Student: A tryptophan sits among the loops of this site on peptide methionine sulfoxide reductase MsrB.

The target sequence is: MEKVVKSEAEWRAQLSPEEFSVLREAGTERPFTGEYVDTKTEGVYSCRACGAELFRSDTKFESHCGWPSFFEPSESEAVRLIEDRSHGMVRTEVRCARCDSHLGHVFHGEGYATPTDDRYCINSISLRLEPKV

The starting minibinder, 91 residues long, is: QSISEKYGNAYDELENEKAEKELKKLYKELAKKDKLTEEDLKIYKEYYEEFKKMLEEMDKMSPEDKEKFIKKNRKLIVLFRDFAQFYESLQ

A model of the two together, with the target as the first chain:
Amino acid sequence: MEKVVKSEAEWRAQLSPEEFSVLREAGTERPFTGEYVDTKTEGVYSCRACGAELFRSDTKFESHCGWPSFFEPSESEAVRLIEDRSHGMVRTEVRCARCDSHLGHVFHGEGYATPTDDRYCINSISLRLEPKV
Amino acid sequence: QSISEKYGNAYDELENEKAEKELKKLYKELAKKDKLTEEDLKIYKEYYEEFKKMLEEMDKMSPEDKEKFIKKNRKLIVLFRDFAQFYESLQ
């Protein structure tokens, strides 16, 4: 997969301030405010920054956490997982593998009735839904 | 009653279900506000600090005890993770 590499100045020119804050500065949206929290539309969720496919709608599930949740990425190589020790906790950060933009976090083994029992808890602003034709 | 005393009894399923319901209600109430008061932030920070203590105690448990603790408190652990991300969203 060919990477997308841009300077932070180039990203800032391309992205809105709110998008930049989350995608490049690892911000987190307020819960229940994101566009895709309750979305049922069939399609593909792509990286807001670079357009790479990240998640399919058929992996989206109701977690009630306040952010869109997916039980797996479109391909294992679509995302990069990084240990995150910020705020005194150990979590697993999820980034777009193509452009390294921050997407959210993944949690394992929480007891959800999904095929993987993983919860990719993703900021809506990091995604763009491409509806099925 | 302190938040630690309220949620620290991980082995009482009835108390855990009551605590889960109260904490979920609080999470949704705080998440709906346009502005959080200083008192709101103090309440949230107290829950966040108790969650960190819970994680530290889990790290001290044997693998068997940790598995039992996670199974018994799964919904609370998930909800505390959501609280932590909510707190982060305010920073």

Tutor: Every structure we discuss, and every gain, loss or neutral effect, is computed rather than measured.

Student: What do R74Q and D82L, in the binder's fourth helix, do?

Tutor: This variant is expected to be a much weaker binder, with no reliable pose. Binder Arg74 originally hydrogen-bonds to target Glu110's backbone, and binder Asp82 forms a salt bridge with target Arg119. Losing either could matter.

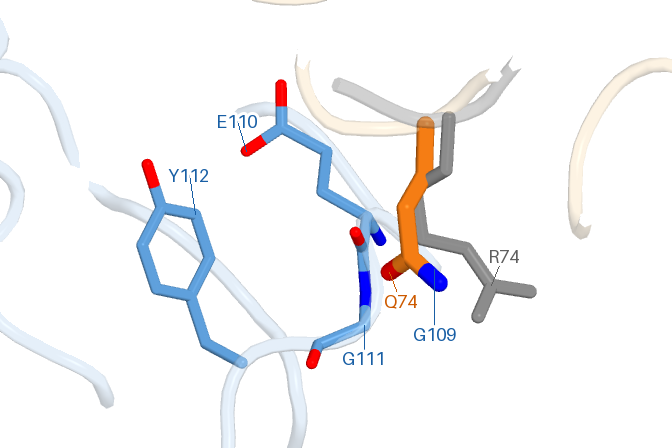
R74Q near target Glu110 and Gly111, with the old side chain gray, the new orange and the target blue. The close-ups each come from a single predicted structure, whose polar contacts are dashed; the text follows the consensus of the predictions, so the two can differ.

Student: And R74N with E88K, on the same helix?

Tutor: Binding is far less likely, by the model, which cannot place the binder confidently. Besides shortening binder residue 74, this puts a positive charge where binder Glu88 pairs with target Arg91, plausibly causing repulsion.

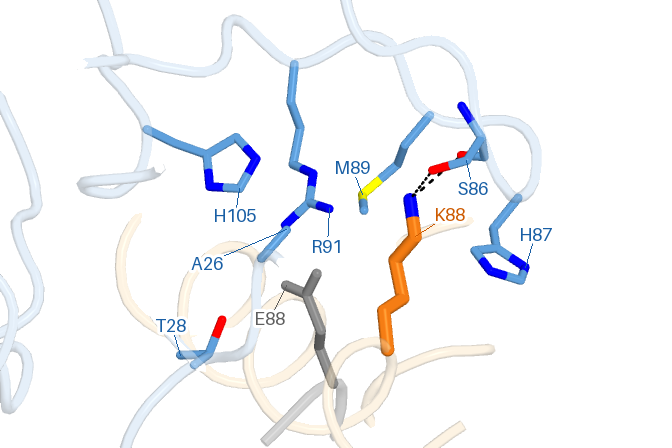
E88K near target Thr28, His87 and Arg91.

Student: What about L55N, in helix three, with A84E, in helix four?

Tutor: They are predicted to be helpful, and this becomes the running best. Both positions touch target Met89 before and after, while binder Tyr48 loses a hydrogen bond to target His87. The contacts don't explain the gain, though glutamate may suit nearby target Arg91.

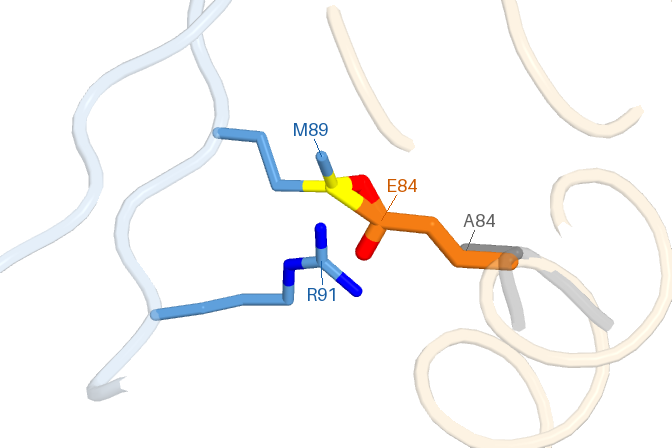
A84E beside target Met89 and Arg91.

Student: Suppose those positions change again, to N55S and E84Y?

Tutor: A much weaker binder is expected. The old residues both meet target Met89; the variant has no dependable pose. Serine might be too small, or tyrosine too bulky.

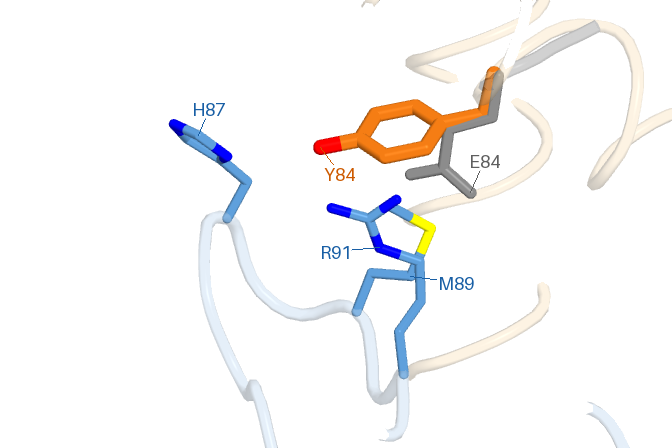
E84Y near target His87, Met89 and Arg91.

Student: How do V78Q and S89R fare in helix four?

Tutor: They are predicted to be harmful. Glutamine keeps valine's contact with target Glu110 and adds a hydrogen bond to target Tyr112. Arginine, like serine, touches target Thr28 and Arg30, but its positive charge beside Arg30 may outweigh that bond.

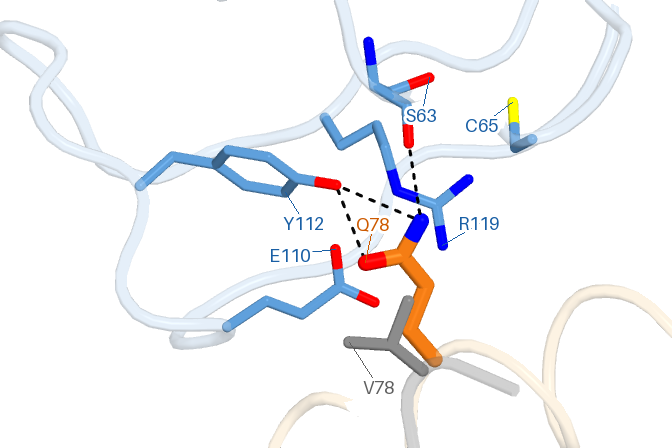
V78Q near target Glu110 and Tyr112.

Student: And D82L with F86Q, a turn apart?

Tutor: The variant is less likely to bind, by the model. Binder position 86 still touches target Pro31. Leucine stays against target Cys65 but loses the salt bridge to target Arg119, a plausible cost.

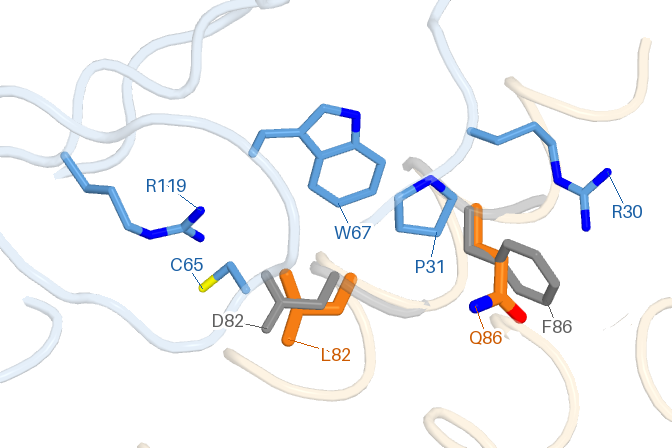
D82L and F86Q with target Pro31, Cys65 and Arg119.

Student: What of Y48N, in helix three, with E84M?

Tutor: These are predicted to be harmless, but the running best stays. Binder position 48 trades a glancing contact with target His87 for one with target Met89. The new methionine lies against target Met89 and Arg91, so charge seems optional there.

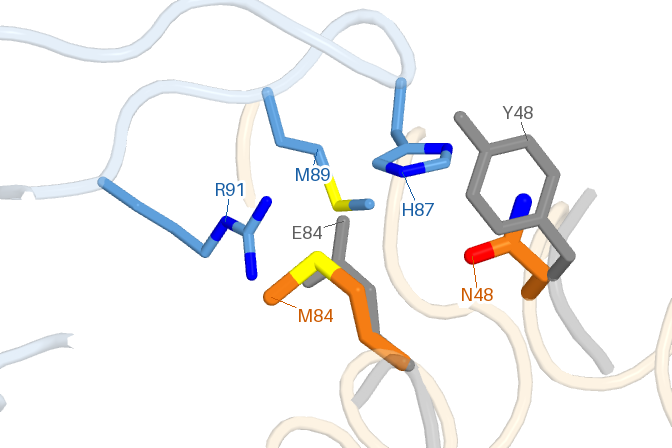
Y48N and E84M with target His87, Met89 and Arg91.

Student: What happens with V78E and Q85M, both in helix four?

Tutor: This is expected to be a stronger binder, and becomes the running best. Glutamate adds a hydrogen bond to target Tyr112, despite the like charge of target Glu110 nearby. Methionine gives up glutamine's hydrogen bond to target Arg91, keeps target Trp67 and Phe107, and reaches target Cys121. A flexible, nonpolar chain may suit that aromatic patch, but neither change is isolated.

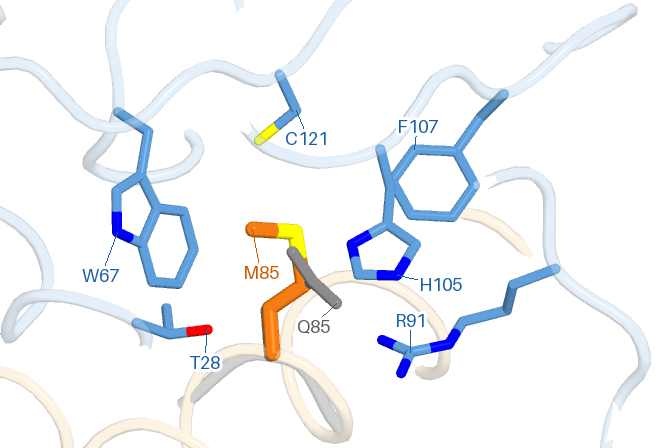
Q85M among target Trp67, Phe107 and Cys121.

Student: And Y44A with E56K, in helix three?

Tutor: They are predicted to be helpful and join the running best. Neither position steadily touches the target, before or after, so the cause is unclear. Elsewhere, binder Asp59 gains contact with target Gly88, while two hydrogen bonds disappear.

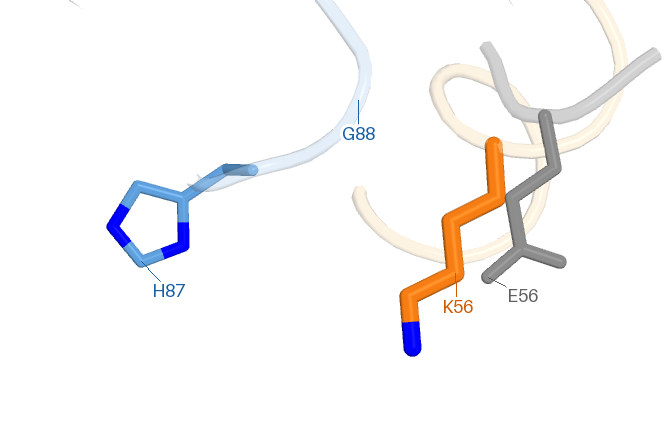
E56K with target His87 and Gly88.

Student: What about D82L with M85I?

Tutor: By the model, binding is much less likely. The salt bridge to target Arg119 goes again, and isoleucine keeps the aromatic contacts but meets target Arg91 instead of Cys121. Its branched shape may compound the loss.

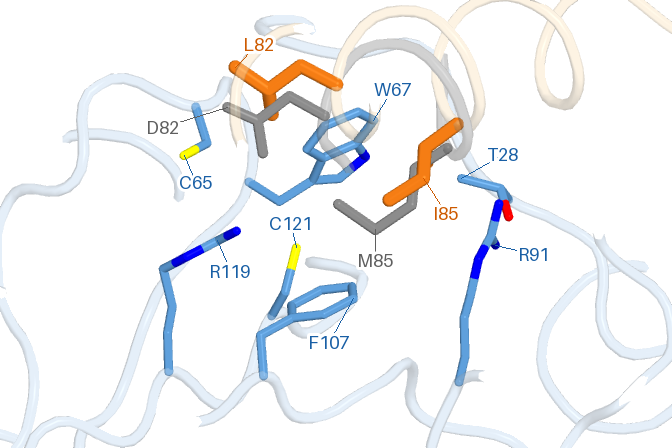
D82L and M85I near target Trp67, Arg119 and Cys121.

Student: Suppose E78V and M85Q restore those two starting residues?

Tutor: That is predicted to be harmless, though not carried forward. Contacts with target Tyr112 and Cys121 vanish, so despite the earlier gain, they seem dispensable in this background.

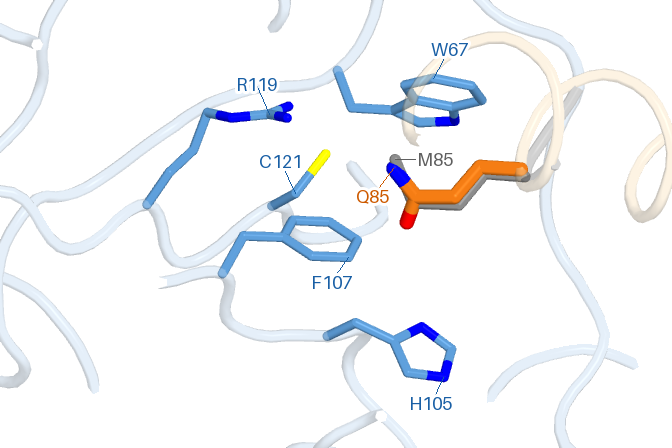
M85Q among target Trp67, Phe107 and Cys121.

Student: How about R81E and E84G, in helix four?

Tutor: Expected binding is about the same, and the running best stands. Salt bridges to target Glu110 and Arg91 are lost, though binder position 81 still touches target Phe107. Binder Tyr48 gains a hydrogen bond to target His87, perhaps compensating.

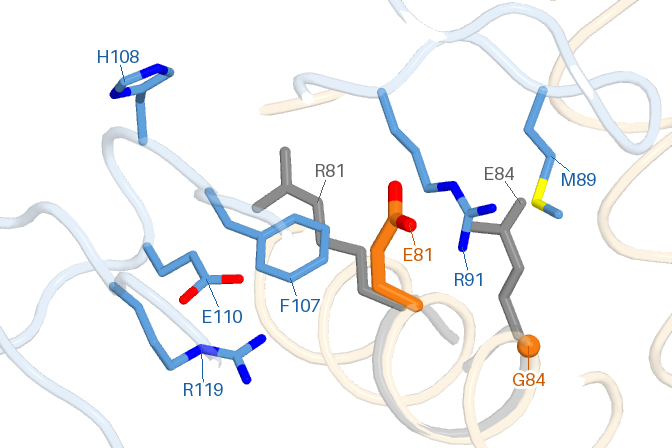
R81E and E84G with target Arg91, Phe107 and Glu110.

Student: And M85Q with S89M?

Tutor: Together they are predicted to be very harmful. Glutamine loses target Cys121 and hydrogen-bonds to target His105; methionine keeps serine's neighbours, target Thr28 and Arg30. Since binder Gln85 is tolerated alongside Val78, bulk at 89 is the likelier, but unproven, cause.

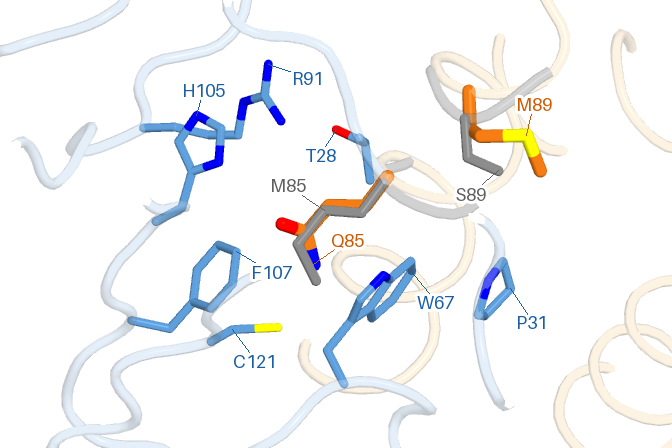
M85Q and S89M near target Thr28, Trp67 and His105.

Student: What do E78K and S89N do?

Tutor: A weaker binder is expected. Lysine trades the hydrogen bond with target Tyr112 for one to target Ser63's backbone, and asparagine adds one to target Thr28's backbone. Binder Ala31, Lys32 and Asp59 lose contacts, which may offset those bonds.

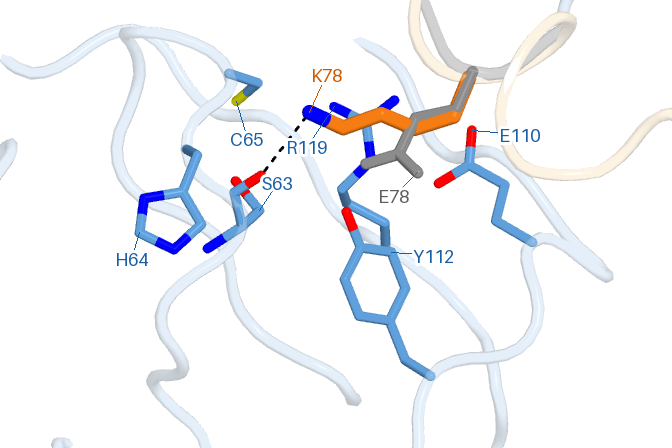
E78K near target Ser63, Glu110 and Tyr112.

Student: What about Y27M, in helix two, with E78D?

Tutor: This variant is far less likely to bind, by the model, and its placement is uncertain. Binder Tyr27 rests on target Phe32 and hydrogen-bonds to target Cys65's backbone. Methionine lacks its ring and hydroxyl, while aspartate may fall short of target Tyr112.

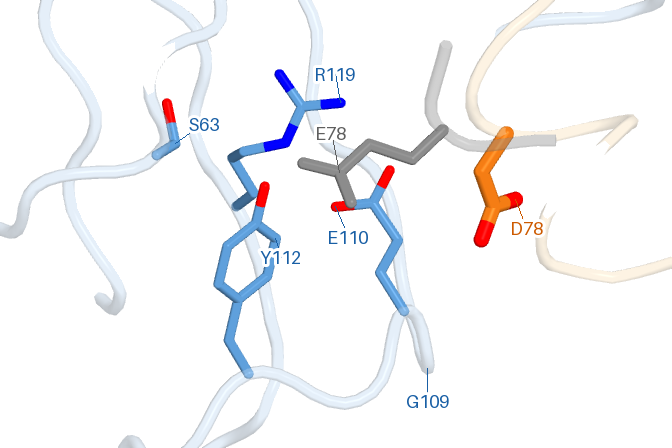
E78D near target Glu110 and Tyr112.

Student: And R74Y with E78Y?

Tutor: The pair is predicted to be very harmful. Binder positions 74 and 81 both lose their packing against target Glu110, and binder Tyr78 hydrogen-bonds to target Gly109's backbone instead of Tyr112. Two rings may fit this loop poorly.

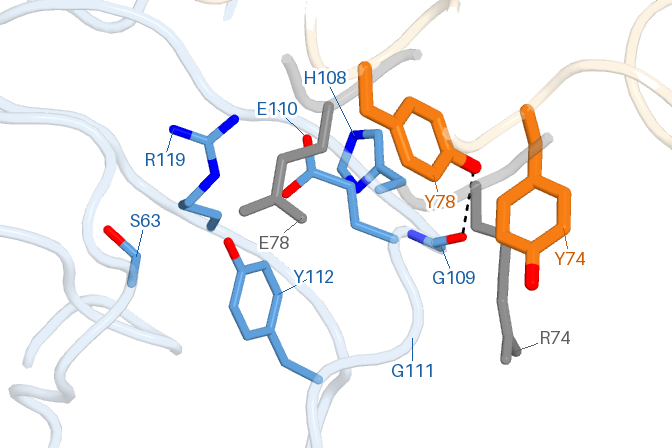
R74Y and E78Y with target Gly109, Glu110 and Tyr112.

Student: Which design comes out best overall?

Tutor: The one carrying Y44A, L55N, E56K, V78E, A84E and Q85M. It is expected to be a much stronger binder than the start, with a confidently modelled interface.

Its sequence is: QSISEKYGNAYDELENEKAEKELKKLYKELAKKDKLTEEDLKIAKEYYEEFKKMNKEMDKMSPEDKEKFIKKNRKLIELFRDFEMFYESLQ

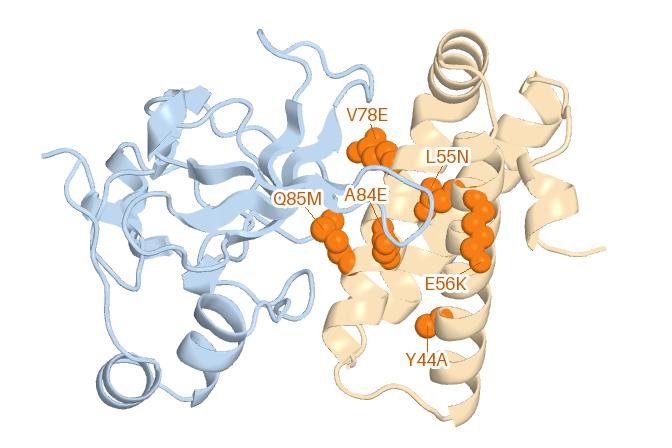
The final complex, target pale blue and binder pale orange, with changed side chains as orange spheres.

Student: So what does this target want?

Tutor: The predictions favor an interface carried by the binder's fourth helix: Arg74 against target Glu110, acidic residues at 82 and 88 facing target Arg119 and Arg91, and a small serine at 89 beside target Arg30. They also favor keeping binder Tyr27 against target Phe32 and Cys65.

Unbranched methionine at binder position 85 suits target Trp67 and Phe107, with glutamate at 78 reaching target Tyr112, though glutamine and valine together can substitute. Binder Asn55 fits beside target Met89, and binder positions 48, 81 and 84 allow some variety.

Because the changes come in pairs, individual roles remain inferences. Still, the predictions favor avoiding binder changes that replace Arg74, remove the acid at 82 or 88, enlarge residue 89, or put tyrosine at 78 or 84.